Fitting a minibinder to an OmpH family protein

A phenylalanine sits amid a greasy stretch of helix on the target, a bacterial OmpH family outer membrane protein, with acidic side chains on either side. A 67-residue helical minibinder is modelled against this site.

Target sequence: MKKYLLTLFVFAATTIFAQEVDSFIELLRSDVKTQKKGIITEVMEFSEAEAAAFWPVYRNYEVEQDKLADARIALIKDYAANYKTMVDAKATELMDKAFKFREERLKLQKKYFKEFSKILSPTKAAKWAQLEDQITLLIDLQIASELPLAEKPSEQ

Starting binder: MKKSDKERLESELRRALEKLSKKDSPSAKRKYEIAERLLAFVEKVDDDTDIPDELYPVIKIIIALIE

Predicted starting complex, target first:
């Protein structure tokens, strides 16, 4: 009885902490989206007609980007849970997912460069793509700088 | 989470709050609010009911992205 109650309590407490951290992640994702829209508005200087064409397509981009962010967050959490006791099978799994994330992100950015080229121009689409890439690289650097290096399990 | 890890997170968050308080932008104000709430969360965690170790790198990433 006591053993099962302690196990249930530990599980419930872990879930509560994970939910709290998830709420902070969601606040941060919302802030990044708001900040990006502000930067795009300031830098791109769209005409009224250009803005009317751009923003509905950009909302579609955000929906697809949210799916990538979900995958990245799950990957970061899986890494954070395993980095101290990294075994070859897990390292392979995590690296495969990391490469797939980068591939899918590149595909998405190429898709929307083409879409924005059609509705604006290739020159304006390139400006957007450069801005998006700069923001992406800053976020990547901050994430990478805080990820601890993988460690083998203790041999003894 | 170890006591030293908790203290490190608290120190980093207080440093982030000080830096953000000196900025005058809507983004800095939103980040300040996030940092303030995250510090309150970290401070409330009792050493006996520590934040799971696996959440530590995630919290560090959050701090890095709001700084």
């Amino acid at each position: 009885m006591k053993k099962y109650l302690l196990t249930l309590f530990v599980f419930a407490a872990t879930t509560i902490f994970a939910q709290e951290v998830d709420s902070f992640i969601e606040l941060l994702r919302s802030d990044v989206k708001t900040q990006k829209k502000g930067i795009i508005t300031e830098v791109m200087e769209f005409s009224e007609a250009e803005a009317a064409a751009f923003w509905p397509v950009y909302r579609n981009y955000e929906v697809e980007q949210d799916k990538l962010a979900d995958a990245r967050i799950a990957l970061i959490k899986d890494y954070a849970a395993n980095y101290k006791t990294m075994v070859d099978a897990k390292a392979t799994e995590l690296m495969d997912k990391a490469f797939k994330f980068r591939e899918e992100r590149l595909k998405l950015q190429k898709k929307y460069f083409k879409e924005f080229s059609k509705i604006l121009s290739p020159t304006k689409a390139a400006k957007w793509a450069q801005l998006e890439d700069q923001i992406t690289l800053l976020i990547d650097l901050q994430i990478a700088s805080e990820l601890p290096l993988a460690e083998k399990p203790s041999e003894q | 989470m170890k006591k030293s890890d908790k203290e490190r997170l608290e120190s980093e968050l207080r440093r982030a709050l000080e830096k953000l308080s000196k900025k005058d932008s809507p983004s800095a104000k939103r980040k300040y609010e996030i940092a303030e709430r995250l510090l309150a969360f970290v401070e409330k965690v009792d050493d006996d009911t520590d934040i799971p170790d696996e959440l530590y790198p995630v919290i560090k990433i959050i701090i890095a992205l709001i700084e």

Nothing here is measured: every structure and outcome is a computed prediction. Edits are always to the binder, and each mutant is built from and compared with the current lead, initially the starting design.

Binder Arg30 forms a salt bridge with target Asp31, Ile59 and Ile62 lie against target Val21 and Ile25, and Thr49 grazes target Phe17. Does R30T/T49D/I59R/I62H outperform the current lead? No, it is predicted to do far worse. No reliable pose emerges, perhaps because the bridge is gone and polar groups now face a greasy surface.

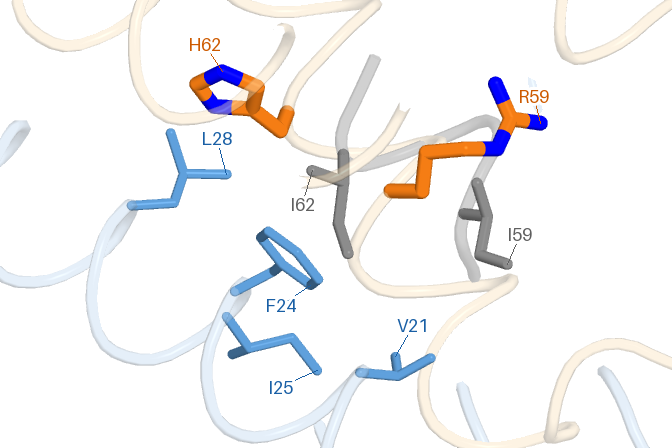
I62H and I59R, laid onto the earlier pose near target Val21, Phe24, Ile25 and Leu28, with old side chains gray, new ones orange and target residues blue. These views use one predicted model apiece and draw its polar contacts as dashes; the discussion ignores those that don't recur across predictions.

In the binder's second helix, Leu38 touches target Phe24, while Phe41 spans target Phe17, Glu20, Val21 and Phe24. Keep or toss L38F/F41M? Toss; predicted binding worsens sharply. Phe38 takes over that patch and Met41 retains just Phe17 and Glu20. Moving the ring apparently fails to reproduce the original fit.

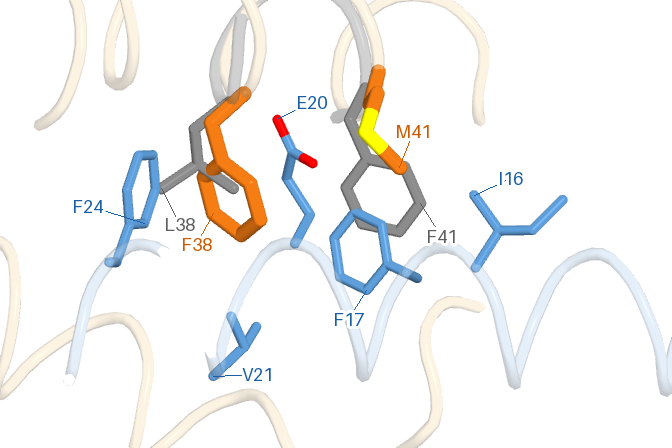
F41M and L38F near target Phe17, Glu20, Val21 and Phe24, with the old binder laid onto the new pose.

Binder Arg37, Phe41 and Leu55 cover the region around target Phe17 and Phe24, and Ile61 meets target Ile143, Glu146 and Leu147. Does R37V/F41I/L55V/I61A do anything to binding? Yes, it greatly weakens predicted binding, leaving no trustworthy pose. Every replacement is smaller, which may hollow out the interface.

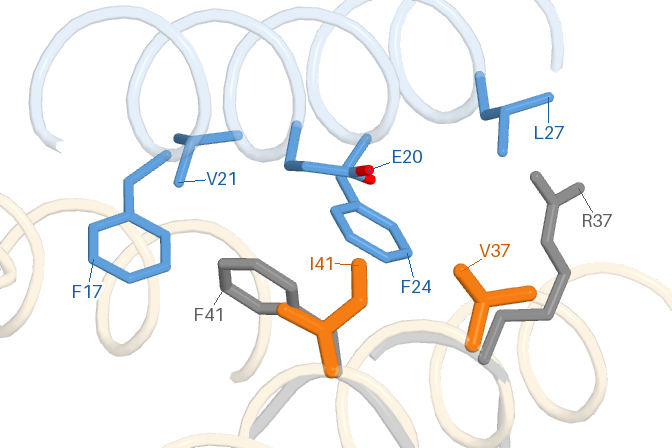
F41I and R37V, laid onto the earlier pose near target Phe17, Val21 and Phe24.

In the binder's third helix, Pro57 rests against target Ala80, Tyr83 and Pro148, and Lys60 pairs with target Glu146. What happens with P57I/K60R? Binding probably improves, and this mutant becomes the current lead. Both positions keep their partners. Isoleucine may fill the space better and arginine may bridge more readily, though their contributions cannot be separated.

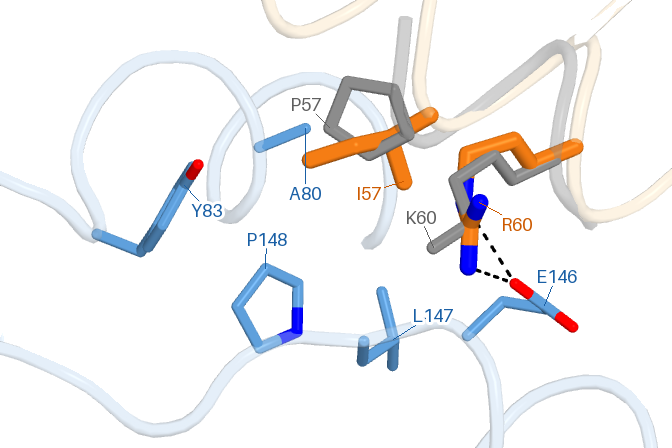
P57I and K60R beside target Ala80, Tyr83, Glu146 and Pro148.

Binder Ile57 now fills that nook, Ile59 meets target Val21, Ala64 meets target Glu146, and Met1 has no steady partner. How does M1L/I57Q/I59L/A64L affect the bound state? It is strongly destabilised in the prediction, with no dependable pose. A polar Gln57 or crowding by Leu64 could be responsible.

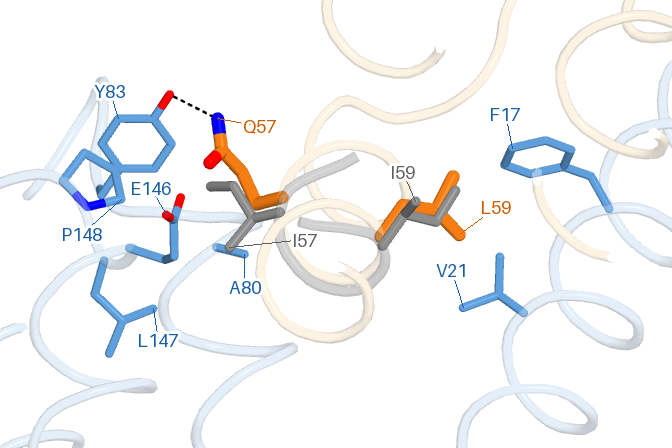
I57Q and I59L with target Phe17, Val21, Ala80, Tyr83 and Pro148.

Binder Arg30 touches target Thr34 as well as bridging to Asp31, while loop residue Ile51 makes no lasting contact. Is R30Y/I51L a stronger binder, a weaker one or no different? Weaker, by prediction. Tyr30 hydrogen-bonds to the backbone of target Leu27 and Leu51 reaches target Phe17, but these seem poor compensation for the salt bridge.

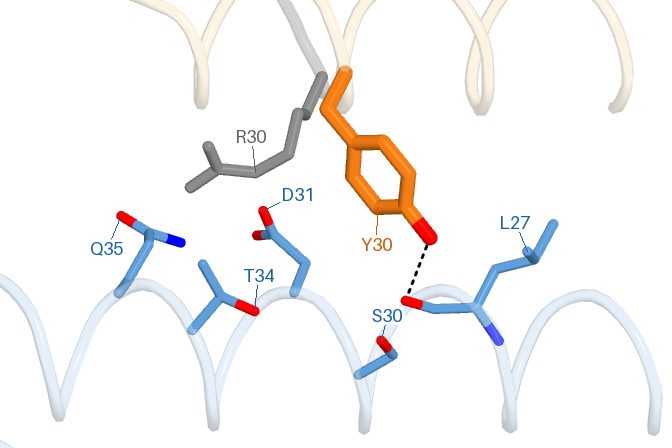
R30Y near target Leu27, Asp31 and Thr34.

Binder Leu38 leans on target Phe24, and Asp53 pairs with target Lys84. Does L38G/D53W beat the current lead? No, it is predicted to fall far short. Gly38 scarcely reaches Phe24, and Trp53 trades the salt bridge for packing and a hydrogen bond with target Tyr83. Glycine may also loosen the helix.

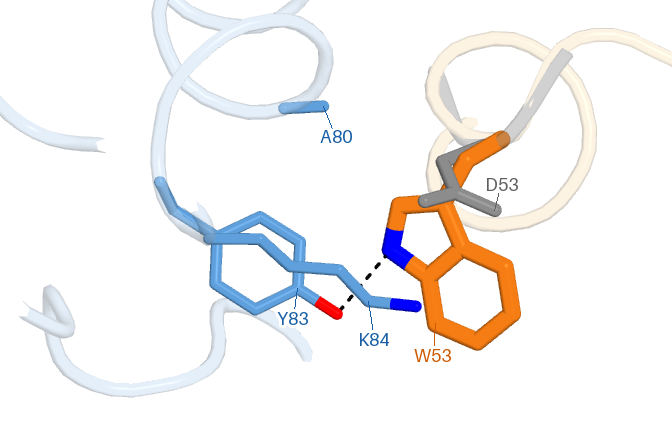
D53W beside target Ala80, Tyr83 and Lys84.

Binder Lys31 touches target Asp31 and hydrogen-bonds to Gln35, Leu55 covers target Phe17, Ala18 and Val21, Ile66 brushes target Leu28, and Asp46 has no steady partner. Keep or toss K31S/D46P/L55E/I66L? Keep; predicted binding improves, making this the current lead. Ser31 hydrogen-bonds to both Asp31 and Gln35, and Leu66 settles onto Leu28, either of which could help. Glu55 retains leucine's contacts, and Pro46 stays off the target.

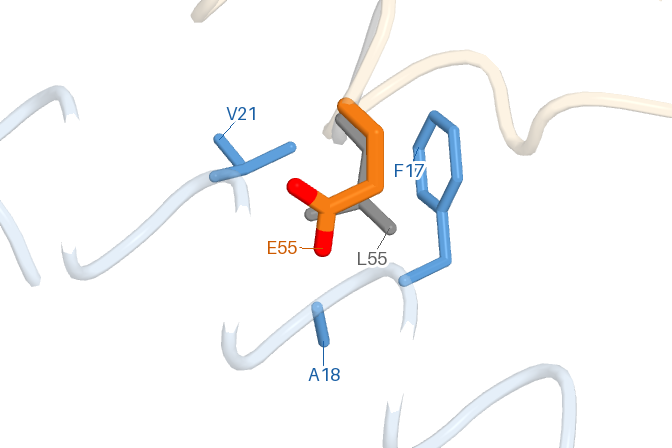
L55E against target Phe17, Ala18 and Val21.

Alongside binder Ser31 and Leu66, Phe41 covers target Phe17, Glu20 and Phe24, and loop residue Val45 touches Phe17. Does S31N/F41I/V45I/L66W change binding? Yes, it is computed to weaken it greatly. Asn31 loses the bond to target Gln35 and Trp66 hardly meets Leu28, possibly undoing the recent gains. Both isoleucines keep their predecessors' partners.

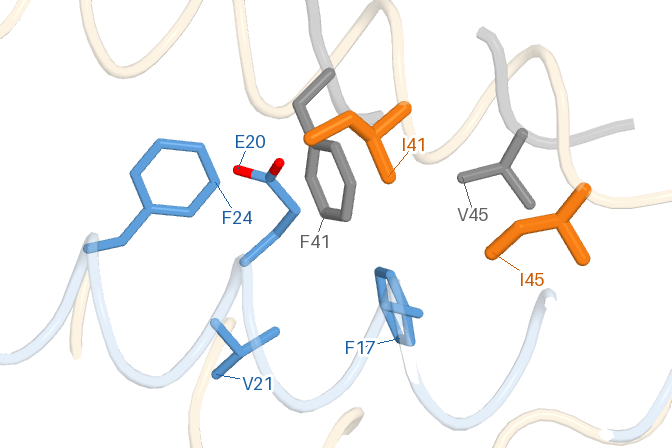
F41I and V45I near target Phe17, Glu20 and Phe24.

Binder Ile62 lies on target Phe24, Ile25 and Leu28, Ala64 on target Gln142 and Glu146, and Leu65 on target Leu28, Ile139 and Gln142. Arg30 still holds its bridge. What happens with R30Y/I62L/A64L/L65M? Binding probably deteriorates. Leu62 and Met65 preserve their contacts, so suspicion falls on Tyr30, which cannot form the bridge, and Leu64, which loses Glu146.

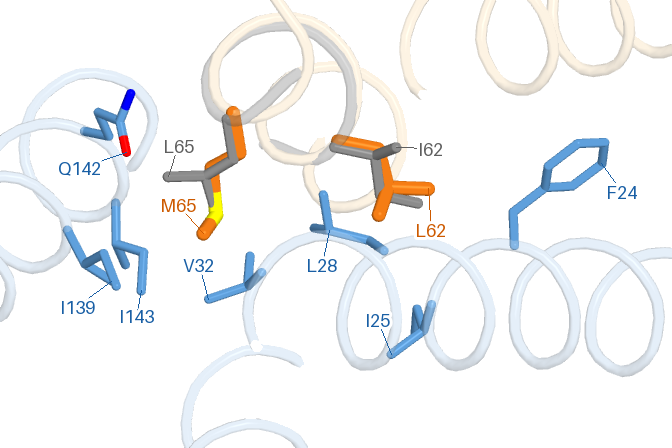
L65M and I62L among target Phe24, Ile25, Leu28, Ile139 and Gln142.

Binder Arg37 lies along target Phe24, and Leu65 sits between target Leu28 and Ile139. What does R37Y/L65F do to the bound state? The modelled complex is greatly destabilised. Tyr37 keeps Phe24 and Phe65 adds target Ile143, but binder Arg60 and Leu66 lose packing, hinting that the ring at 65 is too bulky.

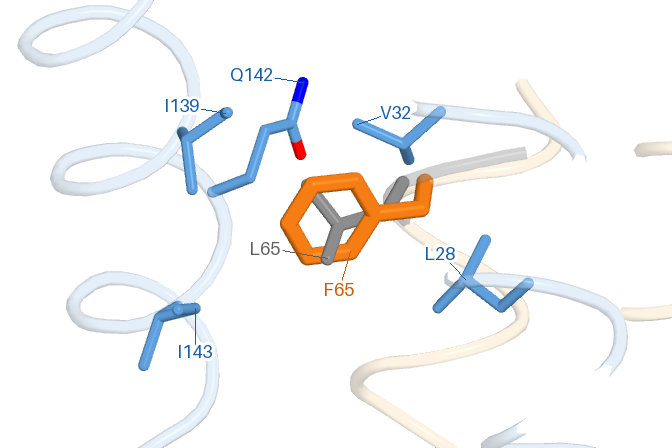
L65F near target Leu28, Ile139, Gln142 and Ile143.

Binder Glu54 touches target Ala80 and Ala81, next to Ile57's nook, while Glu55 lies across target Phe17, Ala18 and Val21, and Arg30 pairs with target Asp31. Stronger, weaker or unchanged with R30H/E54I/E55V/I57Y? Much weaker, says the prediction. Ile54 gains target Lys77 and Tyr57 hydrogen-bonds to target Tyr83. However, Tyr57 leaves Ala80, Val55 keeps only Val21 and His30 forms no bridge, and these losses probably dominate.

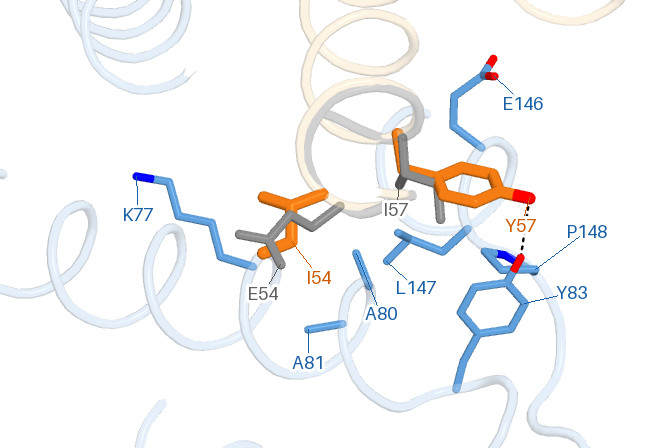
I57Y and E54I near target Lys77, Ala80, Ala81, Tyr83 and Pro148.

In the current lead, binder Ile51 touches target Phe17, and Glu54 sits on the target's two alanines. Does I51A/E54F come out ahead? No, it is predicted to trail badly. Both positions keep their partners, so the contacts do little to explain the drop.

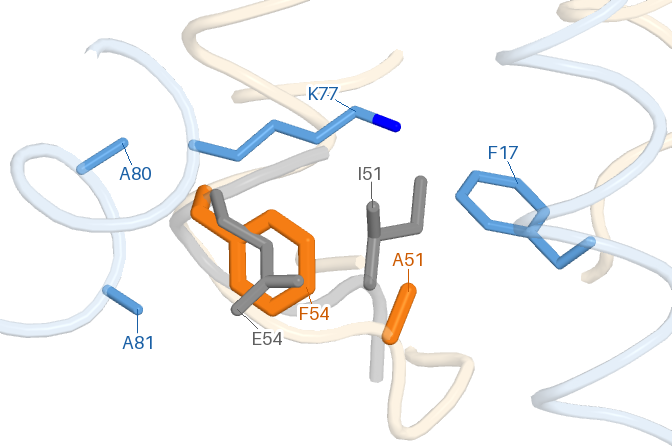
E54F and I51A with target Phe17, Lys77, Ala80 and Ala81.

Binder Leu38 meets target Phe24, and Arg60 bridges to target Glu146. Keep or toss L38S/R60Q? Toss; expected binding is far worse. Both contacts survive, but neutral Gln60 cannot make the salt bridge, and small, polar Ser38 is probably poor cover for an aromatic ring.

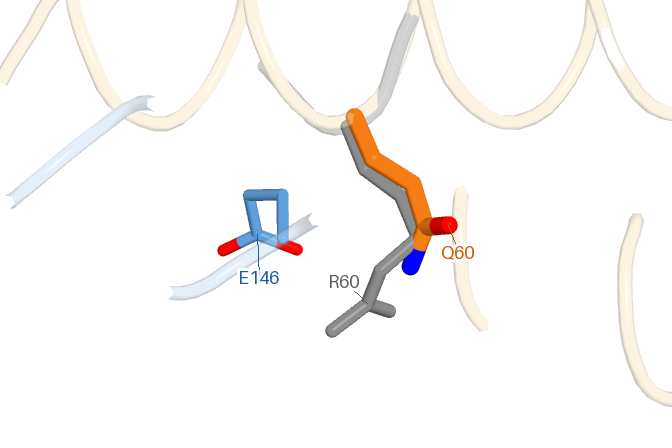
R60Q beside target Glu146.

Binder Glu55 spans target Phe17, Ala18 and Val21, and Ile57 meets target Ala80, Tyr83 and Pro148. Does E55Y/I57V matter? Yes, it weakens predicted binding. Tyr55 keeps the same partners, while Val57 no longer reaches Tyr83, suggesting that valine underfills the nook.

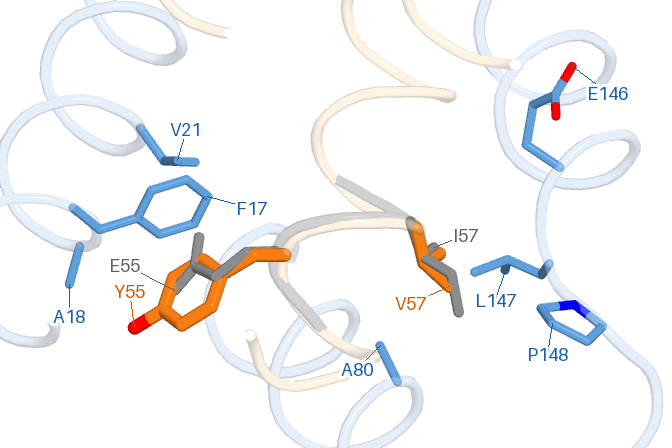
I57V and E55Y with target Phe17, Ala18, Val21, Ala80 and Pro148.

Binder Glu54 contacts target Ala80 and Ala81, and Leu66 contacts target Leu28. What happens with E54S/L66H? Binding probably deteriorates a great deal. Those contacts persist, but binder Ile62 loses Leu28 and Ile34 loses target Leu27. Polar histidine may unsettle this leucine patch.

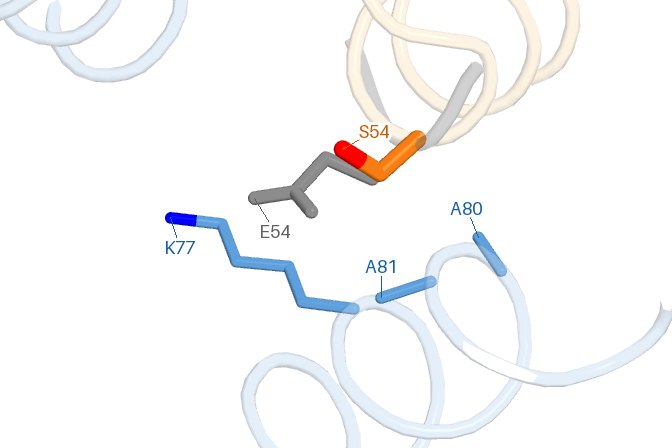
E54S near target Lys77, Ala80 and Ala81.

Binder Arg30 pairs with target Asp31, and Glu54 rests on target Ala80 and Ala81. How does the bound state respond to R30E/E54F? It is predicted to be destabilised. Glu30 puts a negative charge close to Asp31, probably turning attraction into repulsion, and Phe54 keeps only Ala80.

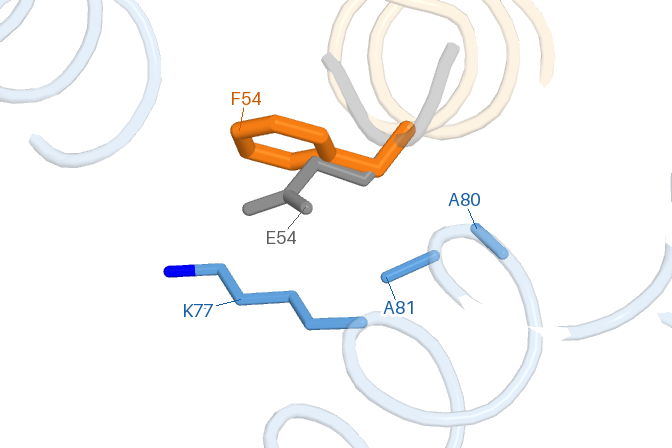
E54F near target Lys77, Ala80 and Ala81.

The best design overall carries P57I/K60R and K31S/D46P/L55E/I66L. It has a confidently modelled interface and is predicted to bind far better than the start.

Final binder: MKKSDKERLESELRRALEKLSKKDSPSAKRSYEIAERLLAFVEKVPDDTDIPDEEYIVIRIIIALLE

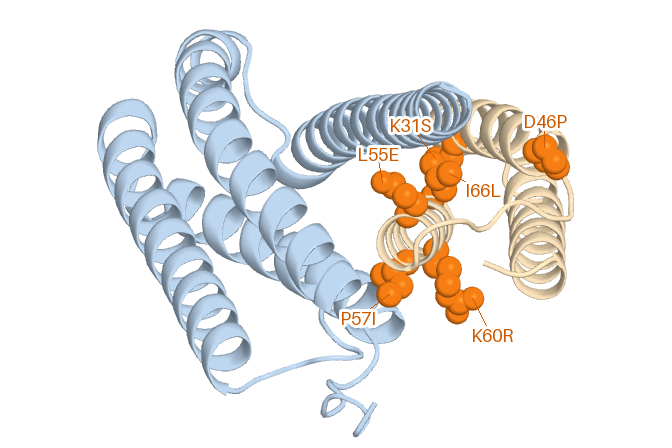
The whole final complex, with the target pale blue, the binder pale orange and side chains that differ from the start as orange spheres.

Because the edits come in groups, preferences at single positions are inferences. The predictions favor a well-fitted hydrophobic centre: binder Leu38 and Phe41 over target Phe24, Ile62, Leu65 and Leu66 around target Leu28, Ile61 against target Ile143, and Ile57 among target Ala80, Tyr83 and Pro148.

Around that centre they favor complementary polar groups: binder Arg30 for target Asp31, Arg60 for target Glu146, Asp53 for target Lys84, and a small Ser31 bonding to target Asp31 and Gln35. Glutamates at binder positions 54 and 55 are worth retaining, though their contacts do not show why. The predictions argue against giving up salt bridges, shrinking the hydrophobic side chains or making them polar, and putting large rings at binder positions 38, 57, 65 or 66.